# Designing a minibinder against an N-acetyltransferase domain

The target is an N-acetyltransferase domain-containing protein from Pseudomonadota.

Target sequence: MEVHIAKTQQELERAATVLVQLRPAFNIASLCEQIIQQQKQGYQVAYVELDGRVVCVAGFTVNLKLAWGKSIYVDDLVTDSDTRSVGAGKHMIEWLKMYAKNEGCREIHLDSGVQRYGAHRFYLREGFNITSHHFMLNNVSD

Starting binder sequence: SSFDLGLSEDVTDDDLSPQQVQDAADSLKEQAGGDDDKVIDIIMELEKRALKRVSTALIVKLQIAGKYEVARKAVKRIIEYEKQQ

Co-folded model of the target and the binder:
């Protein structure tokens, strides 16, 4: 399995075929348009290929923060539903660890919804710890 | 052990609401009484019954309590168990 950072429109569209599974409010075209805007602020899309198919996608940013120093934040991580048992998610985490090391990042951070037990199980198996609570306040524009 | 779940032995992961998962994990953590070996044994019983949501929720509670080493040990036991299947 090889990991690529999506640079071209065609690569973004290939990654979007899997990423829409996590973000179904988008279609491929609208998702790519959104990603291009986020890329202006440092968002990057990595994807895992197996036998010419995209099997896992990660959307992440390298940030410098007072609390965490230089770190990776993973906003999106999804495995293709048809190929989920091939270890693509683990391969992506291993790639992200190496990418973090090469970028001088100390840590990888993410949030997972409180009832996403499958995701929690995956991250715990990959060695993540739960070190903080995520808080969200609705309707601030009302 | 996990007999006090208030659930039939035929219950599966998909039969439990999110609240039932949390309530079961809370009850089992309390039943373990802070005994690390006992909580790991409970987790393995849940895994053998394919109640993965409950076992995961219990591991999450160990993590939130700062019991990282105990949680890691439980995860290692699960991985080894799965390799034998």
């Amino acid at each position: 399995m090889e990991v690529h950072i999506a640079k071209t429109q065609q690569e973004l569209e290939r990654a979007a075929t899997v990423l829409v599974q996590l973000r179904p409010a988008f279609n491929i075209a609208s998702l790519c348009e959104q990603i291009i805007q986020q890329q202006k602020q440092g968002y990057q899309v990595a994807y895992v290929e197996l036998d010419g198919r995209v099997v896992c996608v990660a959307g992440f940013t390298v940030n410098l923060k007072l609390a965490w120093g230089k770190s990776i934040y993973v906003d999106d991580l999804v495995t293709d539903s048809d190929t989920r048992s091939v270890g693509a998610g683990k391969h992506m985490i291993e790639w992200l660890k190496m990418y973090a090391k090469n970028e001088g990042c100390r840590e990888i951070h993410l949030d997972s919804g409180v009832q996403r037990y499958g995701a929690h199980r995956f991250y715990l198996r990959e060695g993540f710890n739960i070190t903080s609570h995520h808080f969200m306040l609705n309707n601030v524009s009302d | 052990s996990s007999f006090d779940l208030g659930l039939s032995e035929d219950v599966t992961d998909d039969d439990l609401s999110p609240q039932q998962v949390q309530d079961a994990a809370d009850s089992l953590k309390e039943q373990a009484g802070g005994d690390d070996d006992k909580v790991i044994d409970i987790i393995m019983e849940l895994e053998k019954r394919a109640l993965k949501r409950v076992s995961t929720a219990l591991i999450v509670k160990l993590q939130i309590a700062g019991k990282y080493e105990v949680a890691r040990k439980a995860v290692k036991r699960i991985i080894e168990y799965e390799k034998q299947q």

All structures and all shifts in binding described here are computed predictions, with no measurement to confirm them.

## Around target Arg121 and the loop beyond its helix

Q: What happens when binder lysine 52 goes to proline in helix 3, and arginine 72 to glutamine in helix 4?

A: The mutant ranks level with its parent, the best design so far, so neither substitution is kept. Pro52 removes a positive charge near target Arg121 but hardly reaches that residue. Gln72 keeps a backbone hydrogen bond to target Gly127 and trades one to Leu124 for a bond to Asn129. Binder Val21, Gln22 and Arg53 lose touch with target Tyr117, so gains and losses may cancel.

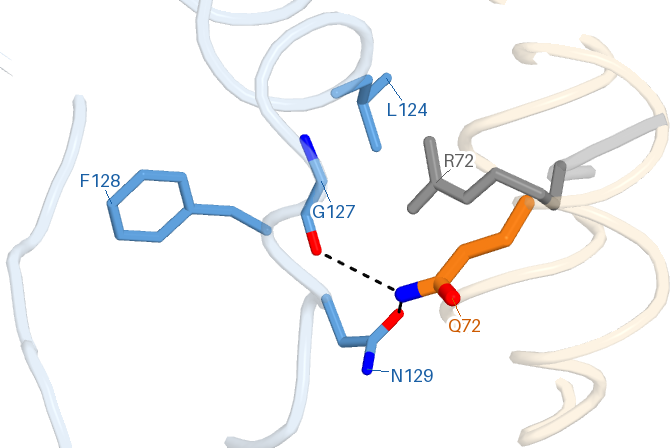
Arginine 72 (gray) to glutamine (orange), with target Leu124, Gly127, Phe128 and Asn129 in blue. Only one of the repeated predictions is pictured each time, with dashes for its possible hydrogen bonds; the text follows the consensus of the predictions, so the two can differ.

Q: How does the binder fare with glutamate 47 to lysine, in helix 2?

A: It ranks far lower and cannot be placed reliably on the target. The parent's Glu47 forms a salt bridge with target Arg121, and lysine probably turns that attraction into repulsion.

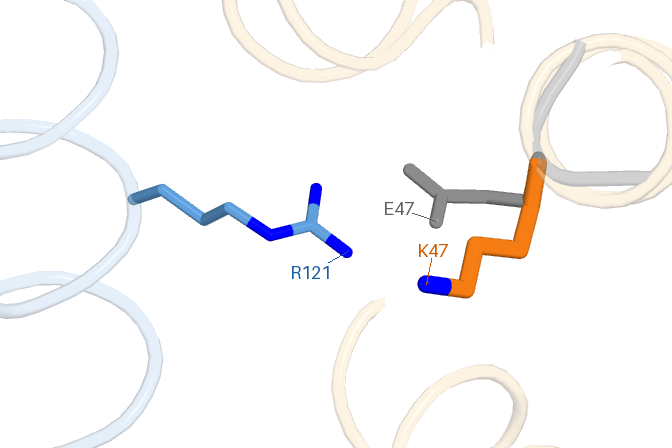
Glutamate 47 to lysine, overlaid on the parent's pose beside target Arg121.

Q: What about threonine 56 to glutamate, in binder helix 3?

A: This mutant ranks far lower, with no dependable binding arrangement. Thr56 nestles against target His120 and Arg121 and hydrogen bonds to the latter. Although glutamate complements arginine in charge, it may be hard to accommodate in such close quarters.

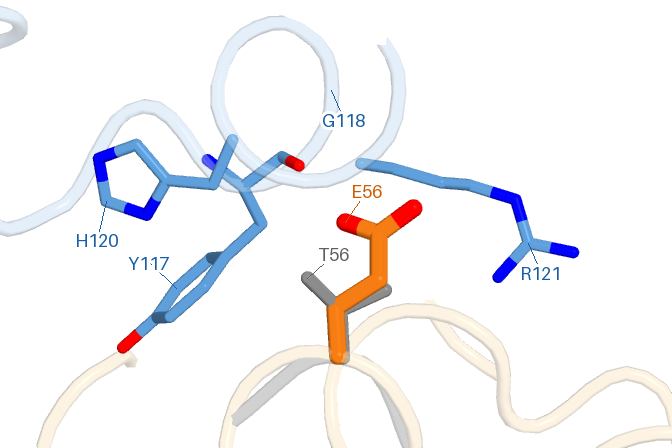
Threonine 56 to glutamate on the parent's pose, with target Tyr117, His120 and Arg121.

Q: What does binder lysine 52 to proline do alone?

A: The rank holds steady, and the parent stays. Lys52 rests against target Arg121 despite their like charges, whereas proline only grazes it. Relief from repulsion may be offset by lost packing, or by proline's poor fit in helices.

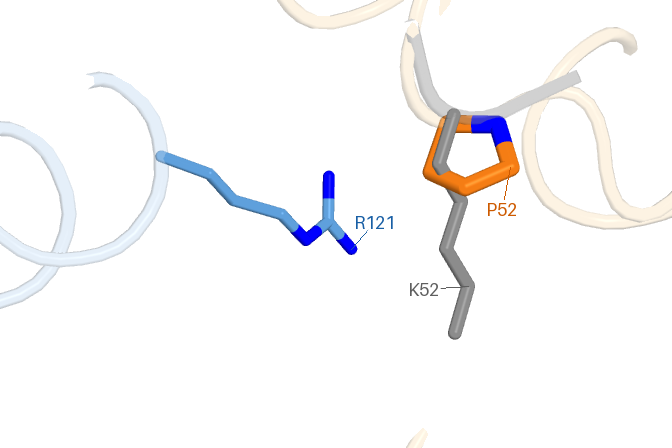
Lysine 52 to proline, beside target Arg121.

Q: Where does tyrosine 68 to tryptophan, in helix 4, leave the binder?

A: It ranks about the same, so tyrosine remains. Both rings lie against target Asn129, and tryptophan also reaches Thr131 and hydrogen bonds to the Ile130 backbone. Extra contacts do not necessarily improve predicted binding.

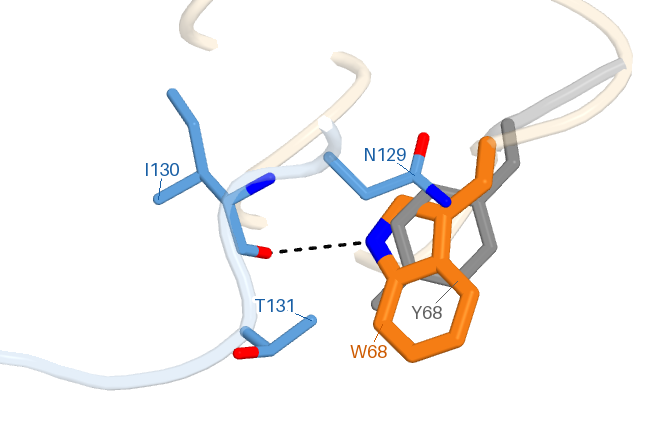
Tyrosine 68 to tryptophan, with target Asn129, Ile130 and Thr131.

Q: How does binder threonine 56 to aspartate compare with the parent?

A: It ranks far lower, and its placement is uncertain. Aspartate is shorter than glutamate, so length alone is unlikely to explain both results. The spot against target His120 and Arg121 seems to suit neutral threonine better than a carboxylate, which is costly to remove from water.

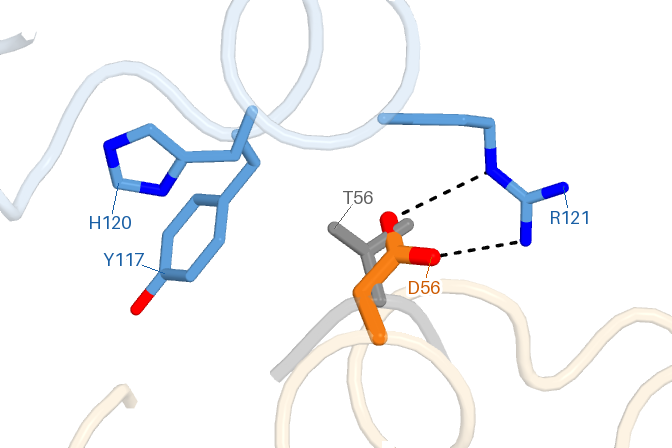
Threonine 56 to aspartate, with target Tyr117, His120 and Arg121.

Q: What follows from glutamine 63 to isoleucine, in binder helix 3?

A: The mutant ranks far lower, and no convincing complex emerges. Gln63 touches target Leu124, Asn129 and Ile130, hydrogen bonding to Asn129 and the Ile130 backbone. Isoleucine's side chain can make neither bond, and its branched shape may also fit poorly.

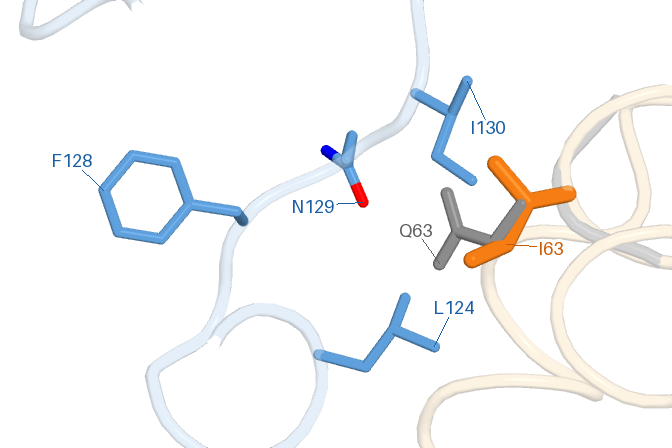
Glutamine 63 to isoleucine on the parent's pose, with target Leu124, Asn129 and Ile130.

Q: And binder arginine 72 to tryptophan?

A: The rank is essentially unchanged, and the substitution is set aside. Arginine hydrogen bonds to the target backbone at Leu124 and Gly127. Tryptophan still leans on Gly127 but bonds to target Asn129 instead, suggesting that this loop accepts more than one arrangement.

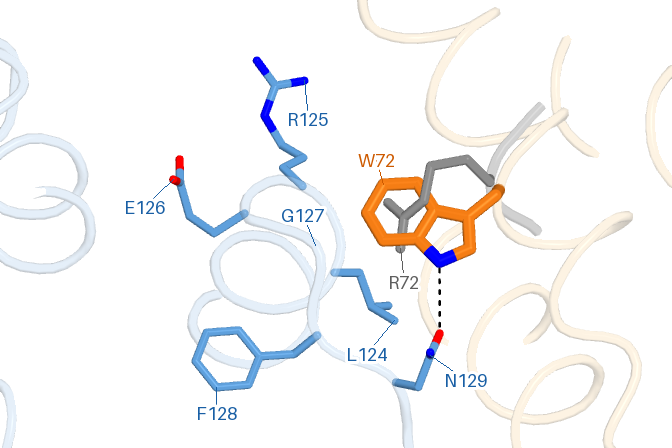
Arginine 72 to tryptophan, along target Leu124 through Asn129.

## The target's Gln115 end and the binder's flanking helices

Q: What comes of pairing proline 18 to aspartate, in binder helix 1, with lysine 52 to tryptophan?

A: The pair ranks higher and becomes the parent. Asp18 touches target Gln115, as proline does. Trp52 removes the like charge beside target Arg121 and spreads its ring across Tyr117, Gly118 and Arg121. That broad, neutral surface is a plausible benefit, but the substitutions arrive together, so neither can take the credit alone.

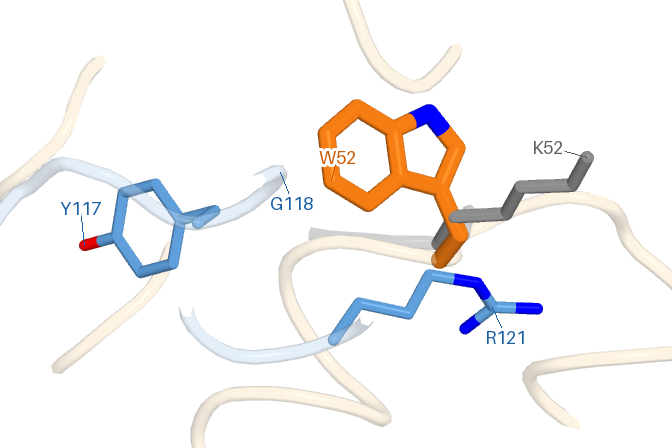
Lysine 52 to tryptophan, with target Tyr117, Gly118 and Arg121.

Q: How does this parent respond to isoleucine 64 to leucine, in helix 3, plus arginine 72 to glutamine?

A: The mutant ranks lower and is dropped. Leu64 settles against target Ile130, which isoleucine only brushes. Gln72 bonds to target Asn129 but gives up arginine's backbone bonds to Leu124 and Gly127. Since Gln72 also appears in an earlier mutant of unchanged rank, the cause is unclear.

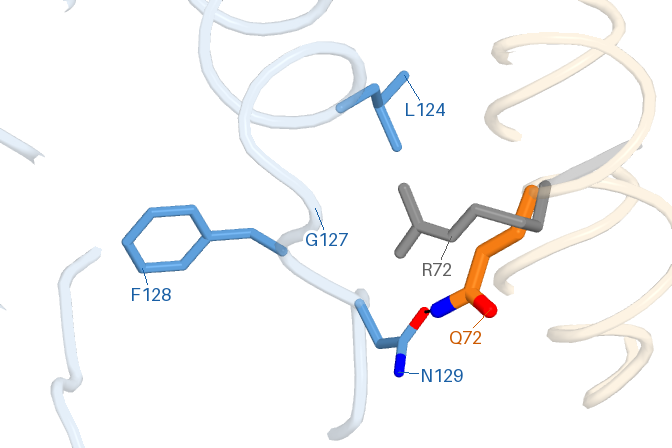
Arginine 72 to glutamine, with target Leu124, Gly127 and Asn129.

Q: What is the effect of glutamate 69 to glycine, in binder helix 4?

A: Mutant and parent rank alike, and the parent is retained. Neither residue makes lasting contact with the target, which probably explains the tolerance.

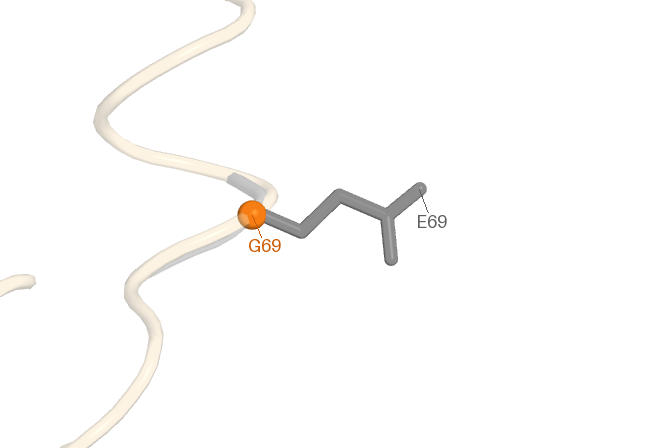
Glutamate 69 to glycine, with no target residue near enough to draw.

Q: What if binder aspartate 18 goes to asparagine and glutamate 47 to tryptophan?

A: The result ranks far lower, without a trustworthy docking position. In the parent, Asp18 touches target Gln115 and Glu47 pairs with target Arg121. Losing that salt bridge is a likely cause, in line with the lysine mutant at 47, though Asn18 may contribute.

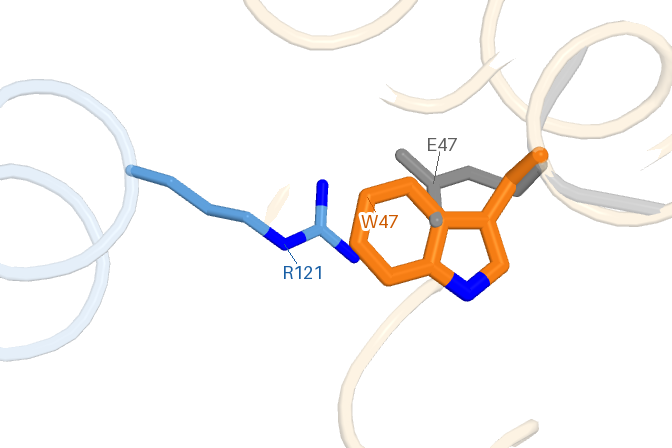
Glutamate 47 to tryptophan, overlaid on the parent's pose near target Arg121.

## Target Asn129, Ile130 and Tyr117

Q: How does binder tyrosine 68 to lysine turn out?

A: It ranks lower. Lysine keeps the contact with target Asn129 and adds a hydrogen bond to the Ile130 backbone, but binder Gln63 stops packing against Asn129. A rigid ring may organize this patch better than a flexible, charged chain.

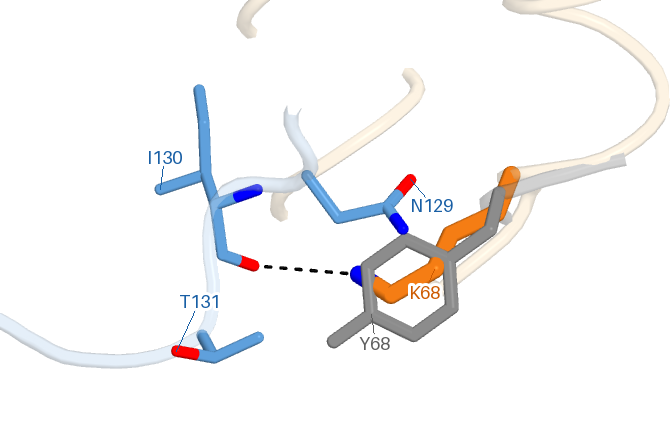
Tyrosine 68 to lysine, with target Asn129, Ile130 and Thr131.

Q: What does glutamine 22 to glutamate do in binder helix 1?

A: This mutant ranks higher and takes over as the parent. Glu22 preserves the hydrogen bond to target Tyr117 and now packs against it too, as do binder Asp18 and Ala57. A carboxylate is a good acceptor for a tyrosine hydroxyl and may draw this end of the interface together. Meanwhile, binder Arg72 loses its hold on target Gly127.

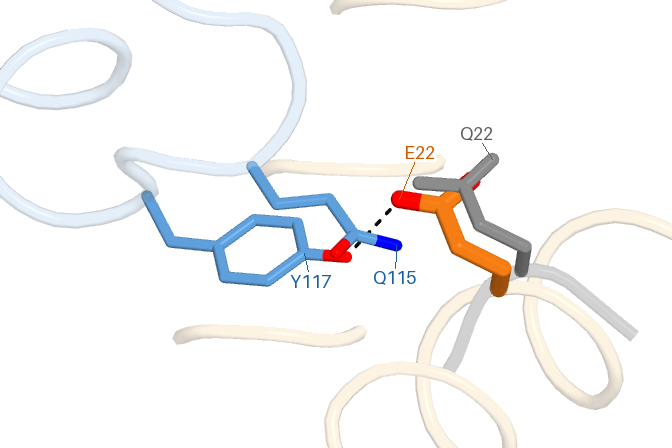
Glutamine 22 to glutamate, with target Gln115 and Tyr117.

Q: What happens with valine 60 to aspartate and glutamine 63 to lysine, both in binder helix 3?

A: Together they rank far lower, leaving the binding mode unresolved. The parent's Val60 sits against target His120 and Ile130, so aspartate would put charge on a partly nonpolar surface. Lysine, unlike Gln63, cannot accept a side-chain hydrogen bond from the target loop. Either change could be responsible.

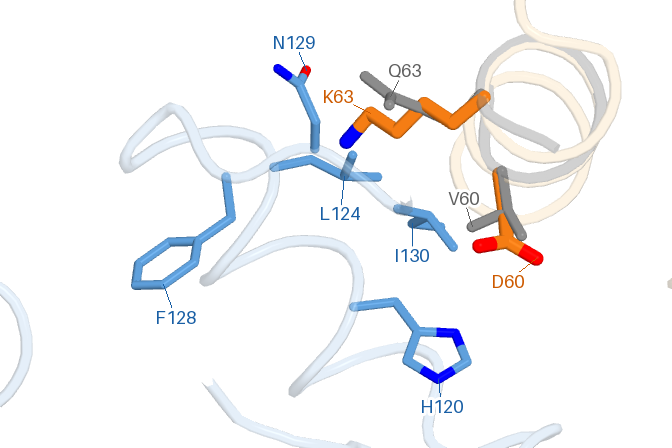
Valine 60 to aspartate and glutamine 63 to lysine on the parent's pose, with target His120, Leu124, Asn129 and Ile130.

Q: How about arginine 53 to phenylalanine, in binder helix 3, with tyrosine 68 to leucine?

A: The combination ranks lower. Phe53 meets target Tyr117 as arginine does, but Leu68 loses steady contact with the target, and binder Gln63 no longer packs against target Asn129. The resemblance to the Lys68 mutant suggests a role for the ring at 68, without ruling out a cost from Phe53.

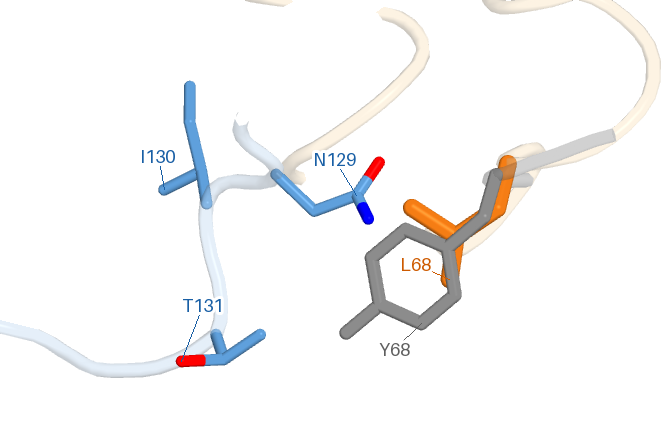
Tyrosine 68 to leucine, with target Asn129, Ile130 and Thr131.

Q: Where does the binder stand after glutamate 22 to tyrosine and valine 60 to phenylalanine?

A: It ranks far lower, and no reliable fit is found. Tyr22 removes the carboxylate that bonds to target Tyr117, while Phe60 puts a large ring where valine meets target His120 and Ile130. Crowding is plausible at either site.

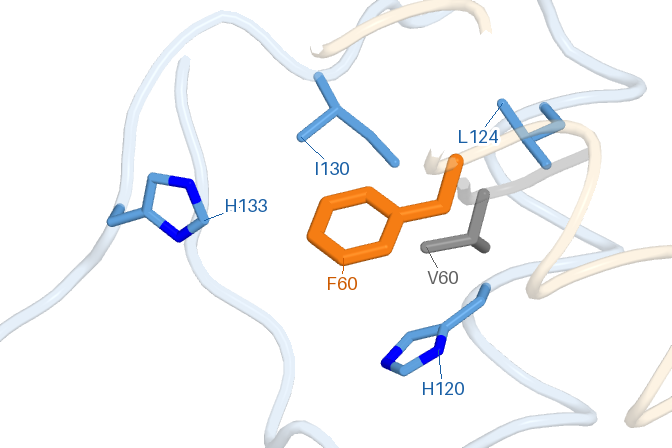
Valine 60 to phenylalanine, with target His120, Leu124, Ile130 and His133.

Q: What results from binder aspartate 18 to serine?

A: The two designs rank about equally, so aspartate stays. Serine gives up the contact with target Tyr117, but still touches Gln115 and adds a hydrogen bond to it. A negative charge appears unnecessary here.

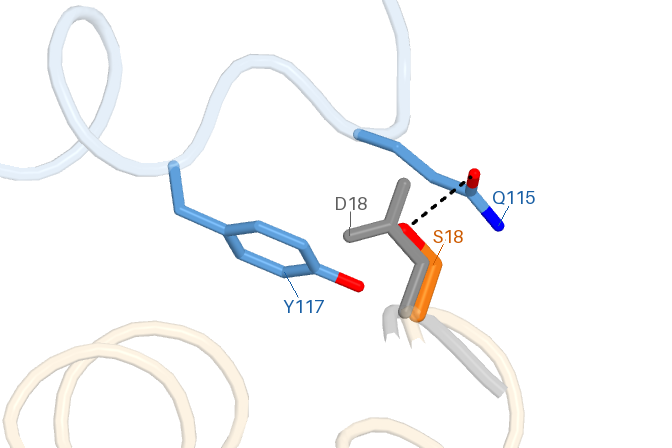
Aspartate 18 to serine, with target Gln115 and Tyr117.

Q: How does binder glutamine 63 to methionine fare?

A: It ranks lower than the parent. Methionine preserves the packing against target Leu124, Asn129 and Ile130 but loses glutamine's hydrogen bonds. A new bond from binder Tyr68 to the target's Ile130 backbone apparently fails to compensate. Taken with the isoleucine mutant, this suggests that the amide matters as well as the shape.

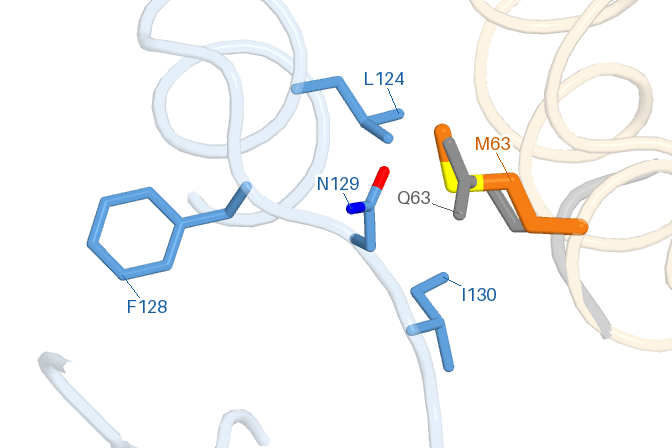
Glutamine 63 to methionine, with target Leu124, Phe128, Asn129 and Ile130.

## The whole interface

The best design carries proline 18 to aspartate, glutamine 22 to glutamate and lysine 52 to tryptophan. It ranks far higher than the starting binder, and its interface is predicted with confidence.

Final binder sequence: SSFDLGLSEDVTDDDLSDQQVEDAADSLKEQAGGDDDKVIDIIMELEKRALWRVSTALIVKLQIAGKYEVARKAVKRIIEYEKQQ

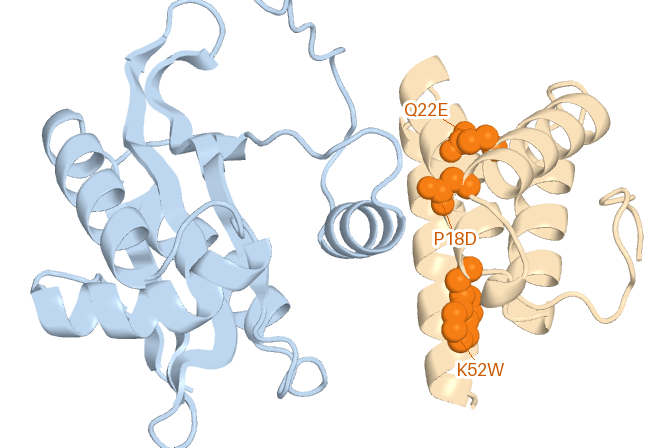
The final complex, with the target pale blue, the binder pale orange and the substituted side chains as orange spheres.

Around target Arg121, the predictions favor acidic partners alongside neutral packing. Binder Glu47 forms a salt bridge with it, and Glu82, never varied, pairs with both it and target Arg125. The close packing comes from the binder's small Thr56 and aromatic Trp52, although the tryptophan's gain is seen only together with Asp18.

At target Tyr117, they favor a hydrogen-bonding glutamate at binder position 22, with Asp18, Val21, Arg53 and Ala57 gathered around the ring. Toward the target's Asn129 and Ile130, they favor a compact nonpolar residue at binder position 60, glutamine at 63 and an aromatic ring at 68. Binder Ile59 and Val75, also never varied, cover target Leu124. Binder positions 18, 69 and 72 allow some variety.

The predictions argue against reversing the charge at binder position 47, placing an acid at 56, or removing the amide at 63 or the ring at 68. Charge or bulk at 60 also looks unfavorable, though that evidence comes only from paired substitutions.